# Fitting a nanobody to a PqqD family protein

The target was a PqqD family protein from Eubacteriales, and the sequence used here may represent a single domain of it. Its binding site combined a strand, flanked by loops, with a neighbouring helical surface where hydrophobic side chains lay among charged ones.

Target sequence: MKLSPNFLIHVQDDEHLLIPVSDAKFSGVVRGNKTFGAIISCLKDETTEEGIVESLKAQFEGADEEVIKADVAKALSELRKIEAITD

The binder was a nanobody (VHH) of 120 residues.

Starting sequence: EVQLVESGGGLVQPGGSLRLSCAASGFSASNSAMAWFRQAPGKEREFVAESLSGVMEIYGASVVGRFTMSRDDSKNTVYLQMNSLRAEDTAVYYCAASLDPRADGGFDYWGQGTLVTVSS

Predicted complex (target, then binder):
């Protein structure tokens, strides 16, 4: 899986934005925190859910693995609903 | 038993503000995907906003920059702050929840709705 080319990443003031371009069916905005930013950064290249979880574990030392797994699962589920992920 | 109870709807003038509340019981709202939808008379239900446990928020194009979601975990309640209201925002607003972050489906639980009327 990787980020759809129909979405752009914009970072401002610790907010991570995912903004659709003209070809996207979704016409709203996604706002997220550093965890969200780390997830979408992993999606710049082909990856897996497990690969994203391992990357976040390395970036956020001391974080509870089950919390990371839950956050990744929630985020990926929602990103798929708006077609922000391609396989 | 899972319940979602919306409140805070009413009559408001164009350009005004209103804050909707969704009180949750039977589950932890802070651990769930919580969303607002709306349905105007004679129209299909429209997505308004969603919040995922402090990770991300999603806003529909018609409300970007005007509506903001927030949470009060001590009250197990989510809010929709609606600013710069317009006549086209007139609708019944529904709170919805998804309790399983790995589910592929939509929202499993729905409130009964609260009416917002924007009229001069």
């Amino acid at each position: 899986m990787k980020l759809s080319p129909n979405f752009l990443i914009h970072v401002q003031d610790d907010e991570h934005l995912l903004i659709p371009v003209s070809d996207a069916k979704f016409s709203g905005v996604v706002r997220g925190n550093k965890t969200f930013g780390a997830i979408i950064s992993c999606l710049k290249d082909e990856t897996t859910e497990e690969g994203i979880v391992e990357s976040l574990k390395a970036q956020f030392e001391g974080a509870d693995e089950e919390v990371i797994k839950a956050d990744v699962a929630k985020a990926l589920s929602e990103l798929r609903k708006i077609e922000a992920i391609t396989d | 038993e899972v319940q979602l109870v919306e409140s805070g709807g009413g009559l408001v003038q164009p350009g005004g503000s209103l804050r909707l509340s969704c009180a949750a019981s039977g589950f932890s709202a802070s651990n769930s995907a919580m969303a607002w939808f709306r349905q105007a008379p004679g129209k299909e239900r429209e997505f308004v906003a969603e919040s995922l446990s402090g990770v991300m928020e999603i806003y529909g194009a018609s409300v970007v920059g005007r509506f903001t979601m927030s949470r009060d975990d001590s009250k197990n309640t989510v809010y929709l702050q609606m600013n710069s209201l317009r006549a086209e925002d007139t609708a019944v607003y529904y709170c919805a929840a998804s309790l399983d972050p790995r589910a592929d489906g939509g929202f499993d639980y729905w409130g009964q709705g609260t009416l917002v009327t924007v009229s001069s």

Residues are numbered sequentially along each chain, without an antibody numbering scheme. Nothing here was measured: the structures were predicted, and every effect on binding reflects a computer model's assessment of the interface.

In the starting complex, the binder's CDR2 ran alongside the target strand, with binder V55, E57 and Y59 forming backbone hydrogen bonds to target N33, R31 and V29, respectively. Between them, binder M56 rested against target V30, F36 and A75, and binder I58 against target F26 and V30. CDR3 reached the target helix at A73, K74 and K81.

In each round, a script made one or more changes to the working design, meaning the best design up to that point.

## The helix around target K74

Round 1 made the change P101N in CDR3, and predicted binding was essentially unchanged. The proline had packed against target K74, whereas the asparagine only grazed K74, S77 and E78. Trading a rigid, nonpolar ring for a polar amide had little effect, which suggested that the proline contributed little. The starting sequence remained the working design.

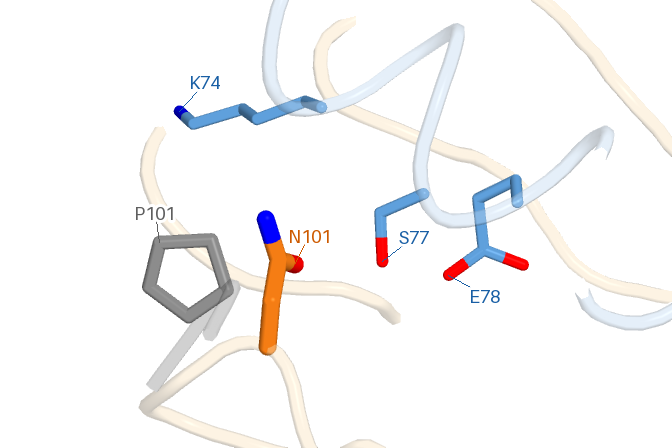
P101N near target K74, S77 and E78, with the old binder laid onto the new pose, the old side chain in gray, the new one in orange and target residues in blue. Dashes in these pictures mark polar contacts in a single prediction; some don't hold up in repeat predictions, and the text doesn't count them.

Round 2 tried L52Y in CDR2, which was predicted to strengthen binding. The leucine had leaned on target K74 and E78. The tyrosine packed against K74 and D71 and also formed a hydrogen bond to D71. Elsewhere, binder E50 gained a salt bridge with target K74, and binder M56 lost contact with target V30. Tyrosine plausibly suited this charged helix because its ring can cover the carbon chain of a lysine while its hydroxyl meets a carboxylate. L52Y was carried forward.

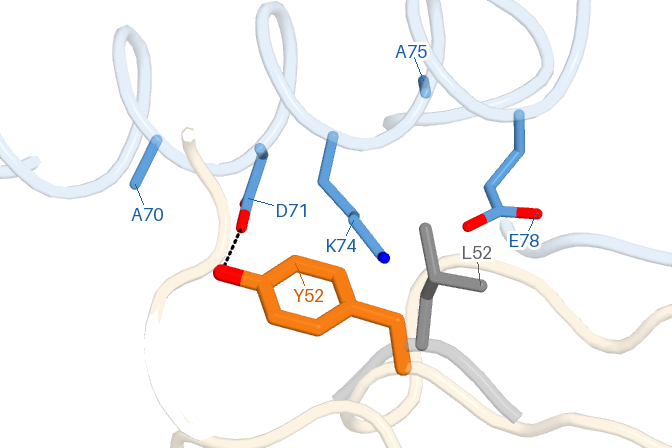
L52Y beside target A70, D71, K74, A75 and E78.

## CDR2 between helix and strand

With Y52F+V55H in round 3, predicted binding was weaker. Lacking the hydroxyl, binder F52 made no hydrogen bond to target D71 and settled against K74, A75 and E78. Binder H55 kept the backbone link to target N33 and added hydrogen bonds to N33 and D71, but gave up the valine's contact with F36. The new polar contacts apparently did not repay what was lost, although the cost could not be assigned to either change alone. Neither was kept.

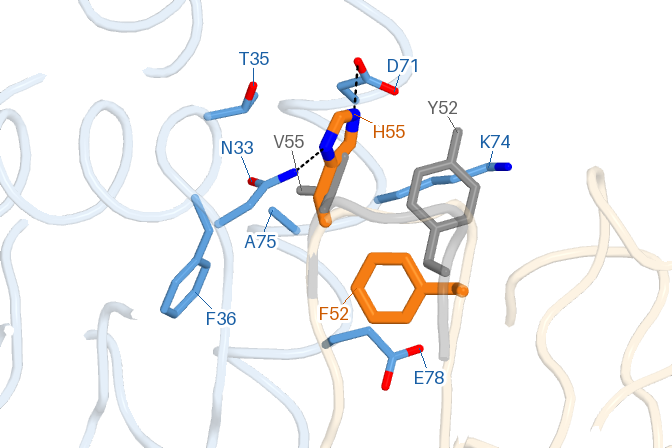
Y52F+V55H among target N33, T35, F36, D71, K74, A75 and E78.

Round 4 introduced Y52F+M56R, and the design became far less likely to bind, by the model. No reliable arrangement of the complex emerged, so there were no new contacts to interpret. In the working design, binder M56 lay against target F36, A75 and E78. A charged arginine may have been hard to accommodate on that partly hydrophobic patch, even with a glutamate nearby, but the tyrosine hydroxyl had been removed as well. The pair was discarded.

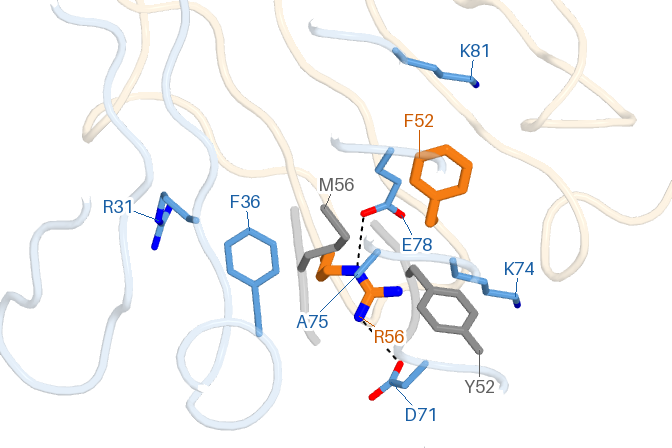
Y52F+M56R with target residues including F36, D71, K74, A75 and E78.

In round 5, E50S+Y59K, at the two ends of CDR2, reduced predicted binding. The short serine lost the glutamate's salt bridge with target K74 and scarcely reached E78. Binder K59 preserved the backbone bond to target V29 but put a positive charge near target R31, a possible source of repulsion.

The surrounding contacts shifted too. Binder A33, F47 and M56 picked up target E78, F26 and L79, respectively, while binder V55 lost T35 and D71 and binder I58 lost E78. With so much moving, no single cause stood out. The working design kept E50 and Y59.

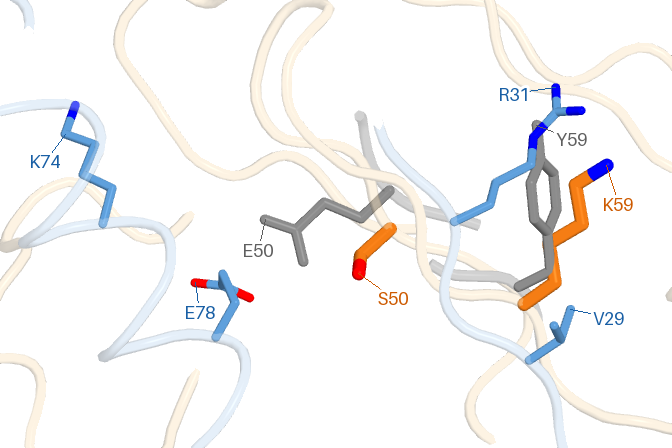
E50S+Y59K with target V29, R31, K74 and E78.

## Where CDR3 and CDR2 meet the helix

Round 6 tested P101T, which left predicted binding about where it was. The threonine only brushed target K74, where the proline had packed, and the salt bridge from binder E50 to K74 disappeared. Evidently that bridge could be lost without a clear penalty. The change was not adopted.

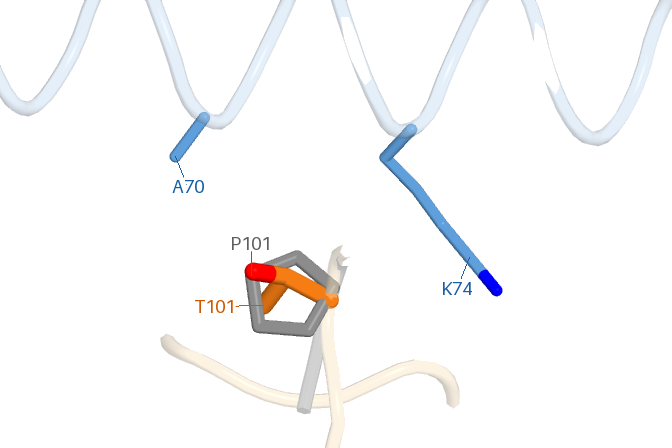
P101T next to target A70 and K74.

Round 7 brought S53K+P101I, and predicted binding was stronger. Binder S53 in CDR2 had no consistent partner, but the longer, positively charged lysine formed a salt bridge with target D71. In CDR3, the isoleucine spread across target A70, A73 and K74, where the proline had met only K74. Binder V55 meanwhile lost its contact with D71. Both the charge pairing and the hydrophobic cover over the alanines were plausible contributors, and their effects could not be separated. Both changes entered the working design.

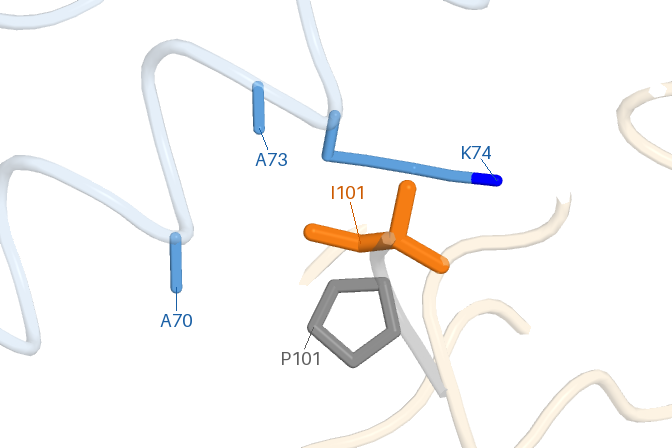
P101I against target A70, A73 and K74.

M56E+I101L, in round 8, was predicted to weaken binding sharply. The model could not place this binder with any certainty. Previously, binder M56 had contacted target F36, A75 and E78, and binder I101 had covered A70, A73 and K74. A glutamate at 56 would bring a negative charge to a hydrophobic patch beside the acidic E78, making it a likelier culprit than the mild swap to leucine. That reading also fitted round 4, although neither charged replacement of M56 was tried alone. The working design stayed as it was.

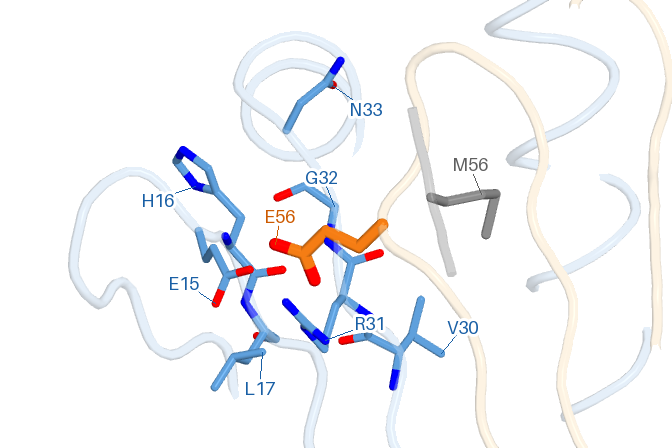
M56E, with the variant laid onto the earlier design's pose, near target E15, H16, L17 and V30 through N33.

Round 9 made the CDR3 change R102P, with no appreciable effect on predicted binding. The arginine had only skimmed target S77, and the proline had no lasting contact. Neighbouring binder I101 lost its packing against target A73 and K74, so this stretch of the loop seemed to tolerate some rearrangement. R102 was retained.

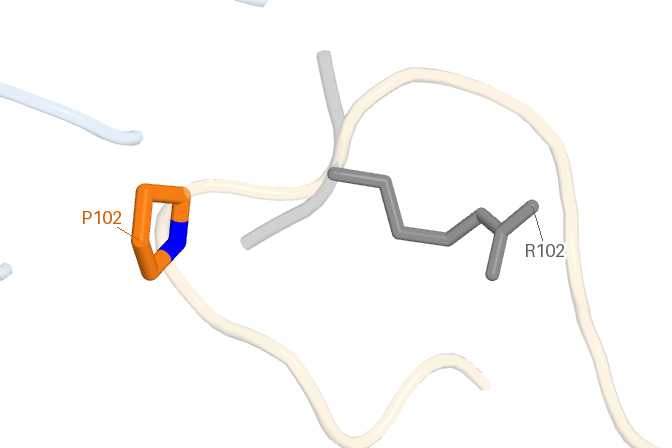
R102P, with the old binder laid onto the new pose and no target residue close enough to be drawn.

## The patch at target F26 and V30

In round 10, the CDR2 change I58T made the design less likely to bind, by the model. The threonine still touched target F26 and V30 but no longer reached E78. Both amino acids branch near the backbone, but threonine is smaller and carries a hydroxyl, so it probably offered a poorer match to those hydrophobic neighbours. The isoleucine stayed.

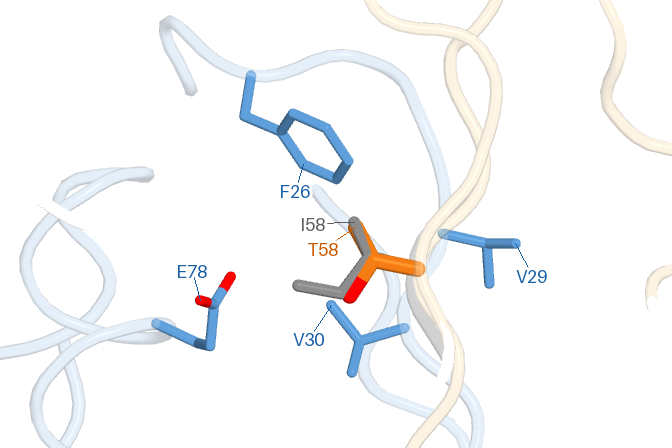
I58T with target F26, V29, V30 and E78.

## Charged residues in and around the interface

Round 11 reversed a charge in CDR3 with D100R, and predicted binding improved. Neither the aspartate nor the arginine held a steady contact with the target, and binder I101 lost its contact with target A70. The contacts did not explain the gain; an effect on loop shape or overall charge was possible. D100R joined the working design.

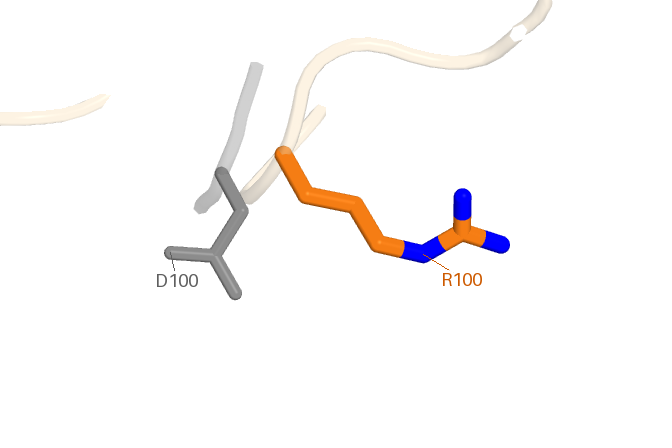
D100R, with no target residue near enough to appear.

After E50Y in round 12, predicted binding was much weaker. At this stage, binder E50 formed salt bridges with target K74 and K81, despite lying near the like charge of E78. The tyrosine packed against E78 and hydrogen bonded to it, but the salt bridges were gone and binder I58 lost its own contact with E78. A bulky, neutral ring may have fitted poorly where a glutamate could engage the flanking lysines. The change was dropped.

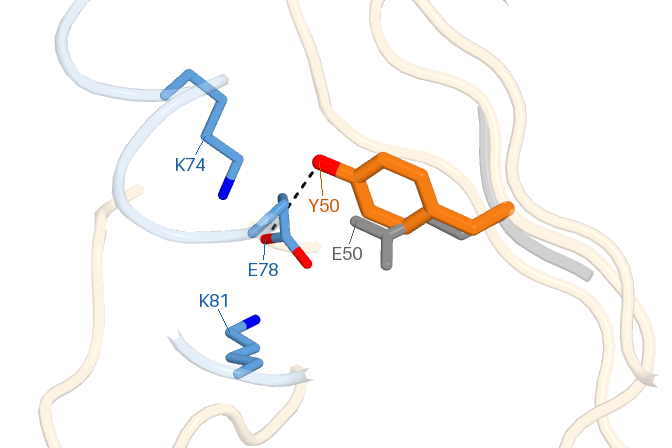
E50Y facing target K74, E78 and K81.

Round 13 combined changes in CDR2 and CDR3 as E57I+I101S, which was predicted to weaken binding. Binder I57 maintained the backbone hydrogen bond with target R31 but could not replace the glutamate's salt bridge to it. The small serine at 101 gave up the isoleucine's packing against target A73, K74 and S77, and binder G105 lost its backbone hydrogen bond to target K81. The missing charge pair, the looser CDR3 or both could have been responsible. Neither change was carried forward.

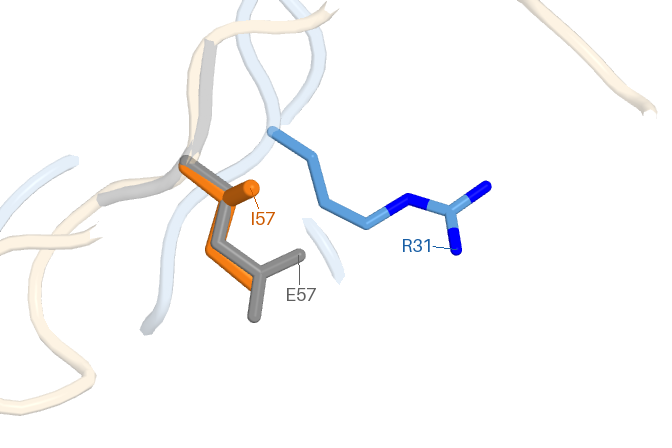
E57I beside target R31.

## The CDR2 turn at target N33 and F36

In round 14, G54D+V55I made the design more likely to bind, by the model. Both positions kept their backbone hydrogen bonds to target N33. The valine had by then been packing only against target F36, while the larger isoleucine also reached T35 and D71. Binder K53 gained packing against D71, and binder E50 lost its salt bridge with target K74. Fuller packing at 55 was a reasonable explanation, although the aspartate might also have influenced the turn. Both changes were kept.

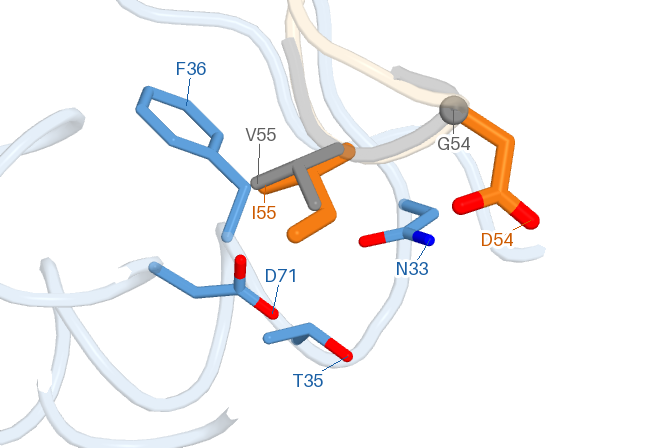
G54D+V55I with target N33, T35, F36 and D71.

Round 15 applied I55N+I58T, and predicted binding was greatly reduced. The asparagine held the backbone bond to target N33 and formed a hydrogen bond to D71, but the packing against T35, F36 and D71 vanished. Binder T58 again fell short of target E78. Binder I101 lost target S77, while binder E50 regained its bridge to K74. I58T alone had caused a smaller setback in an earlier design, which suggested that losing the hydrophobic side chain at 55 added to the cost. Both isoleucines remained in the working design.

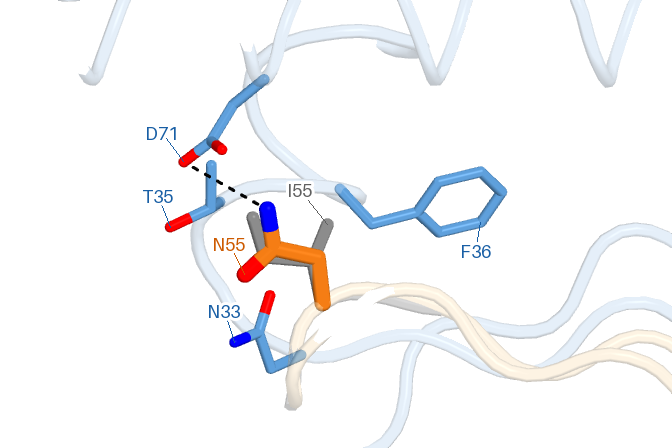
I55N among target N33, T35, F36 and D71.

## CDR1 and the target helix

With S32A+A33V in round 16, predicted binding was stronger. Binder position 32 had no stable target contact before or after. Binder A33 had only just reached target K74, whereas the bulkier valine packed against E78. Around it, binder E50 gained packing against target E78, binder M56 reached target L79, and binder L99 formed a backbone hydrogen bond to target K74, while binder I58 let go of E78. The valine may have helped seat the binder against the helix, though an indirect contribution from S32A could not be excluded. Both changes were adopted.

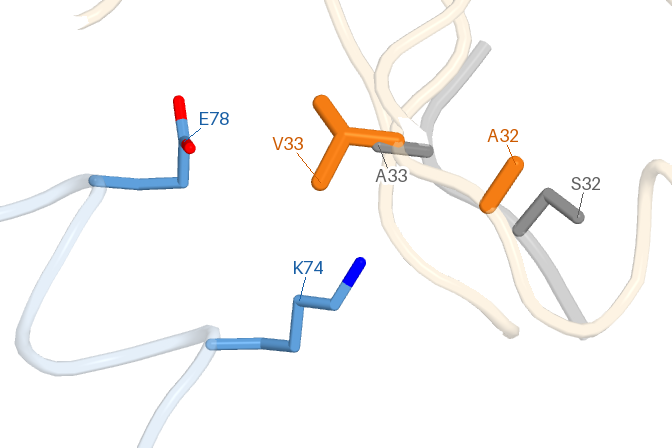
S32A+A33V near target K74 and E78.

## The whole interface

The best design overall came from round 16 and carried S32A+A33V+L52Y+S53K+G54D+V55I+D100R+P101I. Its predicted binding was far stronger than that of the starting nanobody, and the model was confident in its interface.

Final sequence: EVQLVESGGGLVQPGGSLRLSCAASGFSASNAVMAWFRQAPGKEREFVAESYKDIMEIYGASVVGRFTMSRDDSKNTVYLQMNSLRAEDTAVYYCAASLRIRADGGFDYWGQGTLVTVSS

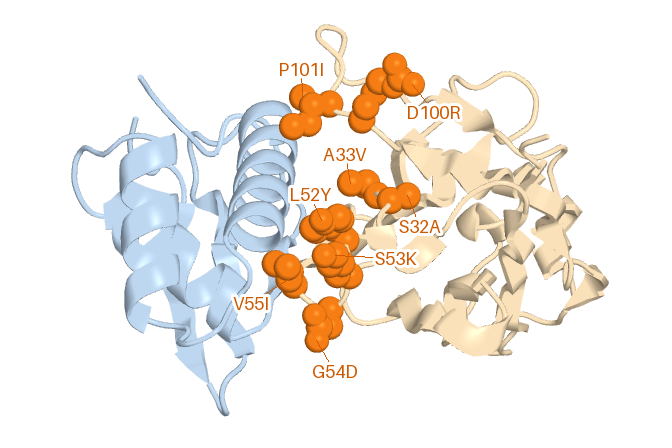
The whole final complex, with the target in pale blue, the binder in pale orange and side chains that differ from the start as orange spheres.

## What this target wants from a binder

The predictions favored an interface built on CDR2, with the backbone of binder positions 55, 57 and 59 paired to target N33, R31 and V29. Along that stretch they favored hydrophobic side chains: isoleucine at 55 against target T35 and F36, methionine at 56 against F36, A75 and L79, and isoleucine at 58 against F26 and V30.

Around this core, the preferred designs offered target D71 a tyrosine at binder position 52 and a lysine at 53, with an aspartate at 54 hydrogen bonded to target N33. They kept glutamate at 57 for target R31 and also at 50, although the salt bridges of E50 came and went and were absent from the final complex. Valine at 33 and isoleucine at 101 added packing on the helix, each arriving with a companion change. Arginine was favored over aspartate at 100 without any steady target contact.

The predictions argued against charge at binder position 56, polar replacements at 55 or 58, and tyrosine at 50. Variants that removed the hydroxyl at 52 or the acid at 57, or placed lysine at 59 beside target R31, also fared worse. Of these warnings, only E50Y and I58T were tested alone. In the variants tried, a new hydrogen bond did not make up for lost hydrophobic packing at the core of the interface.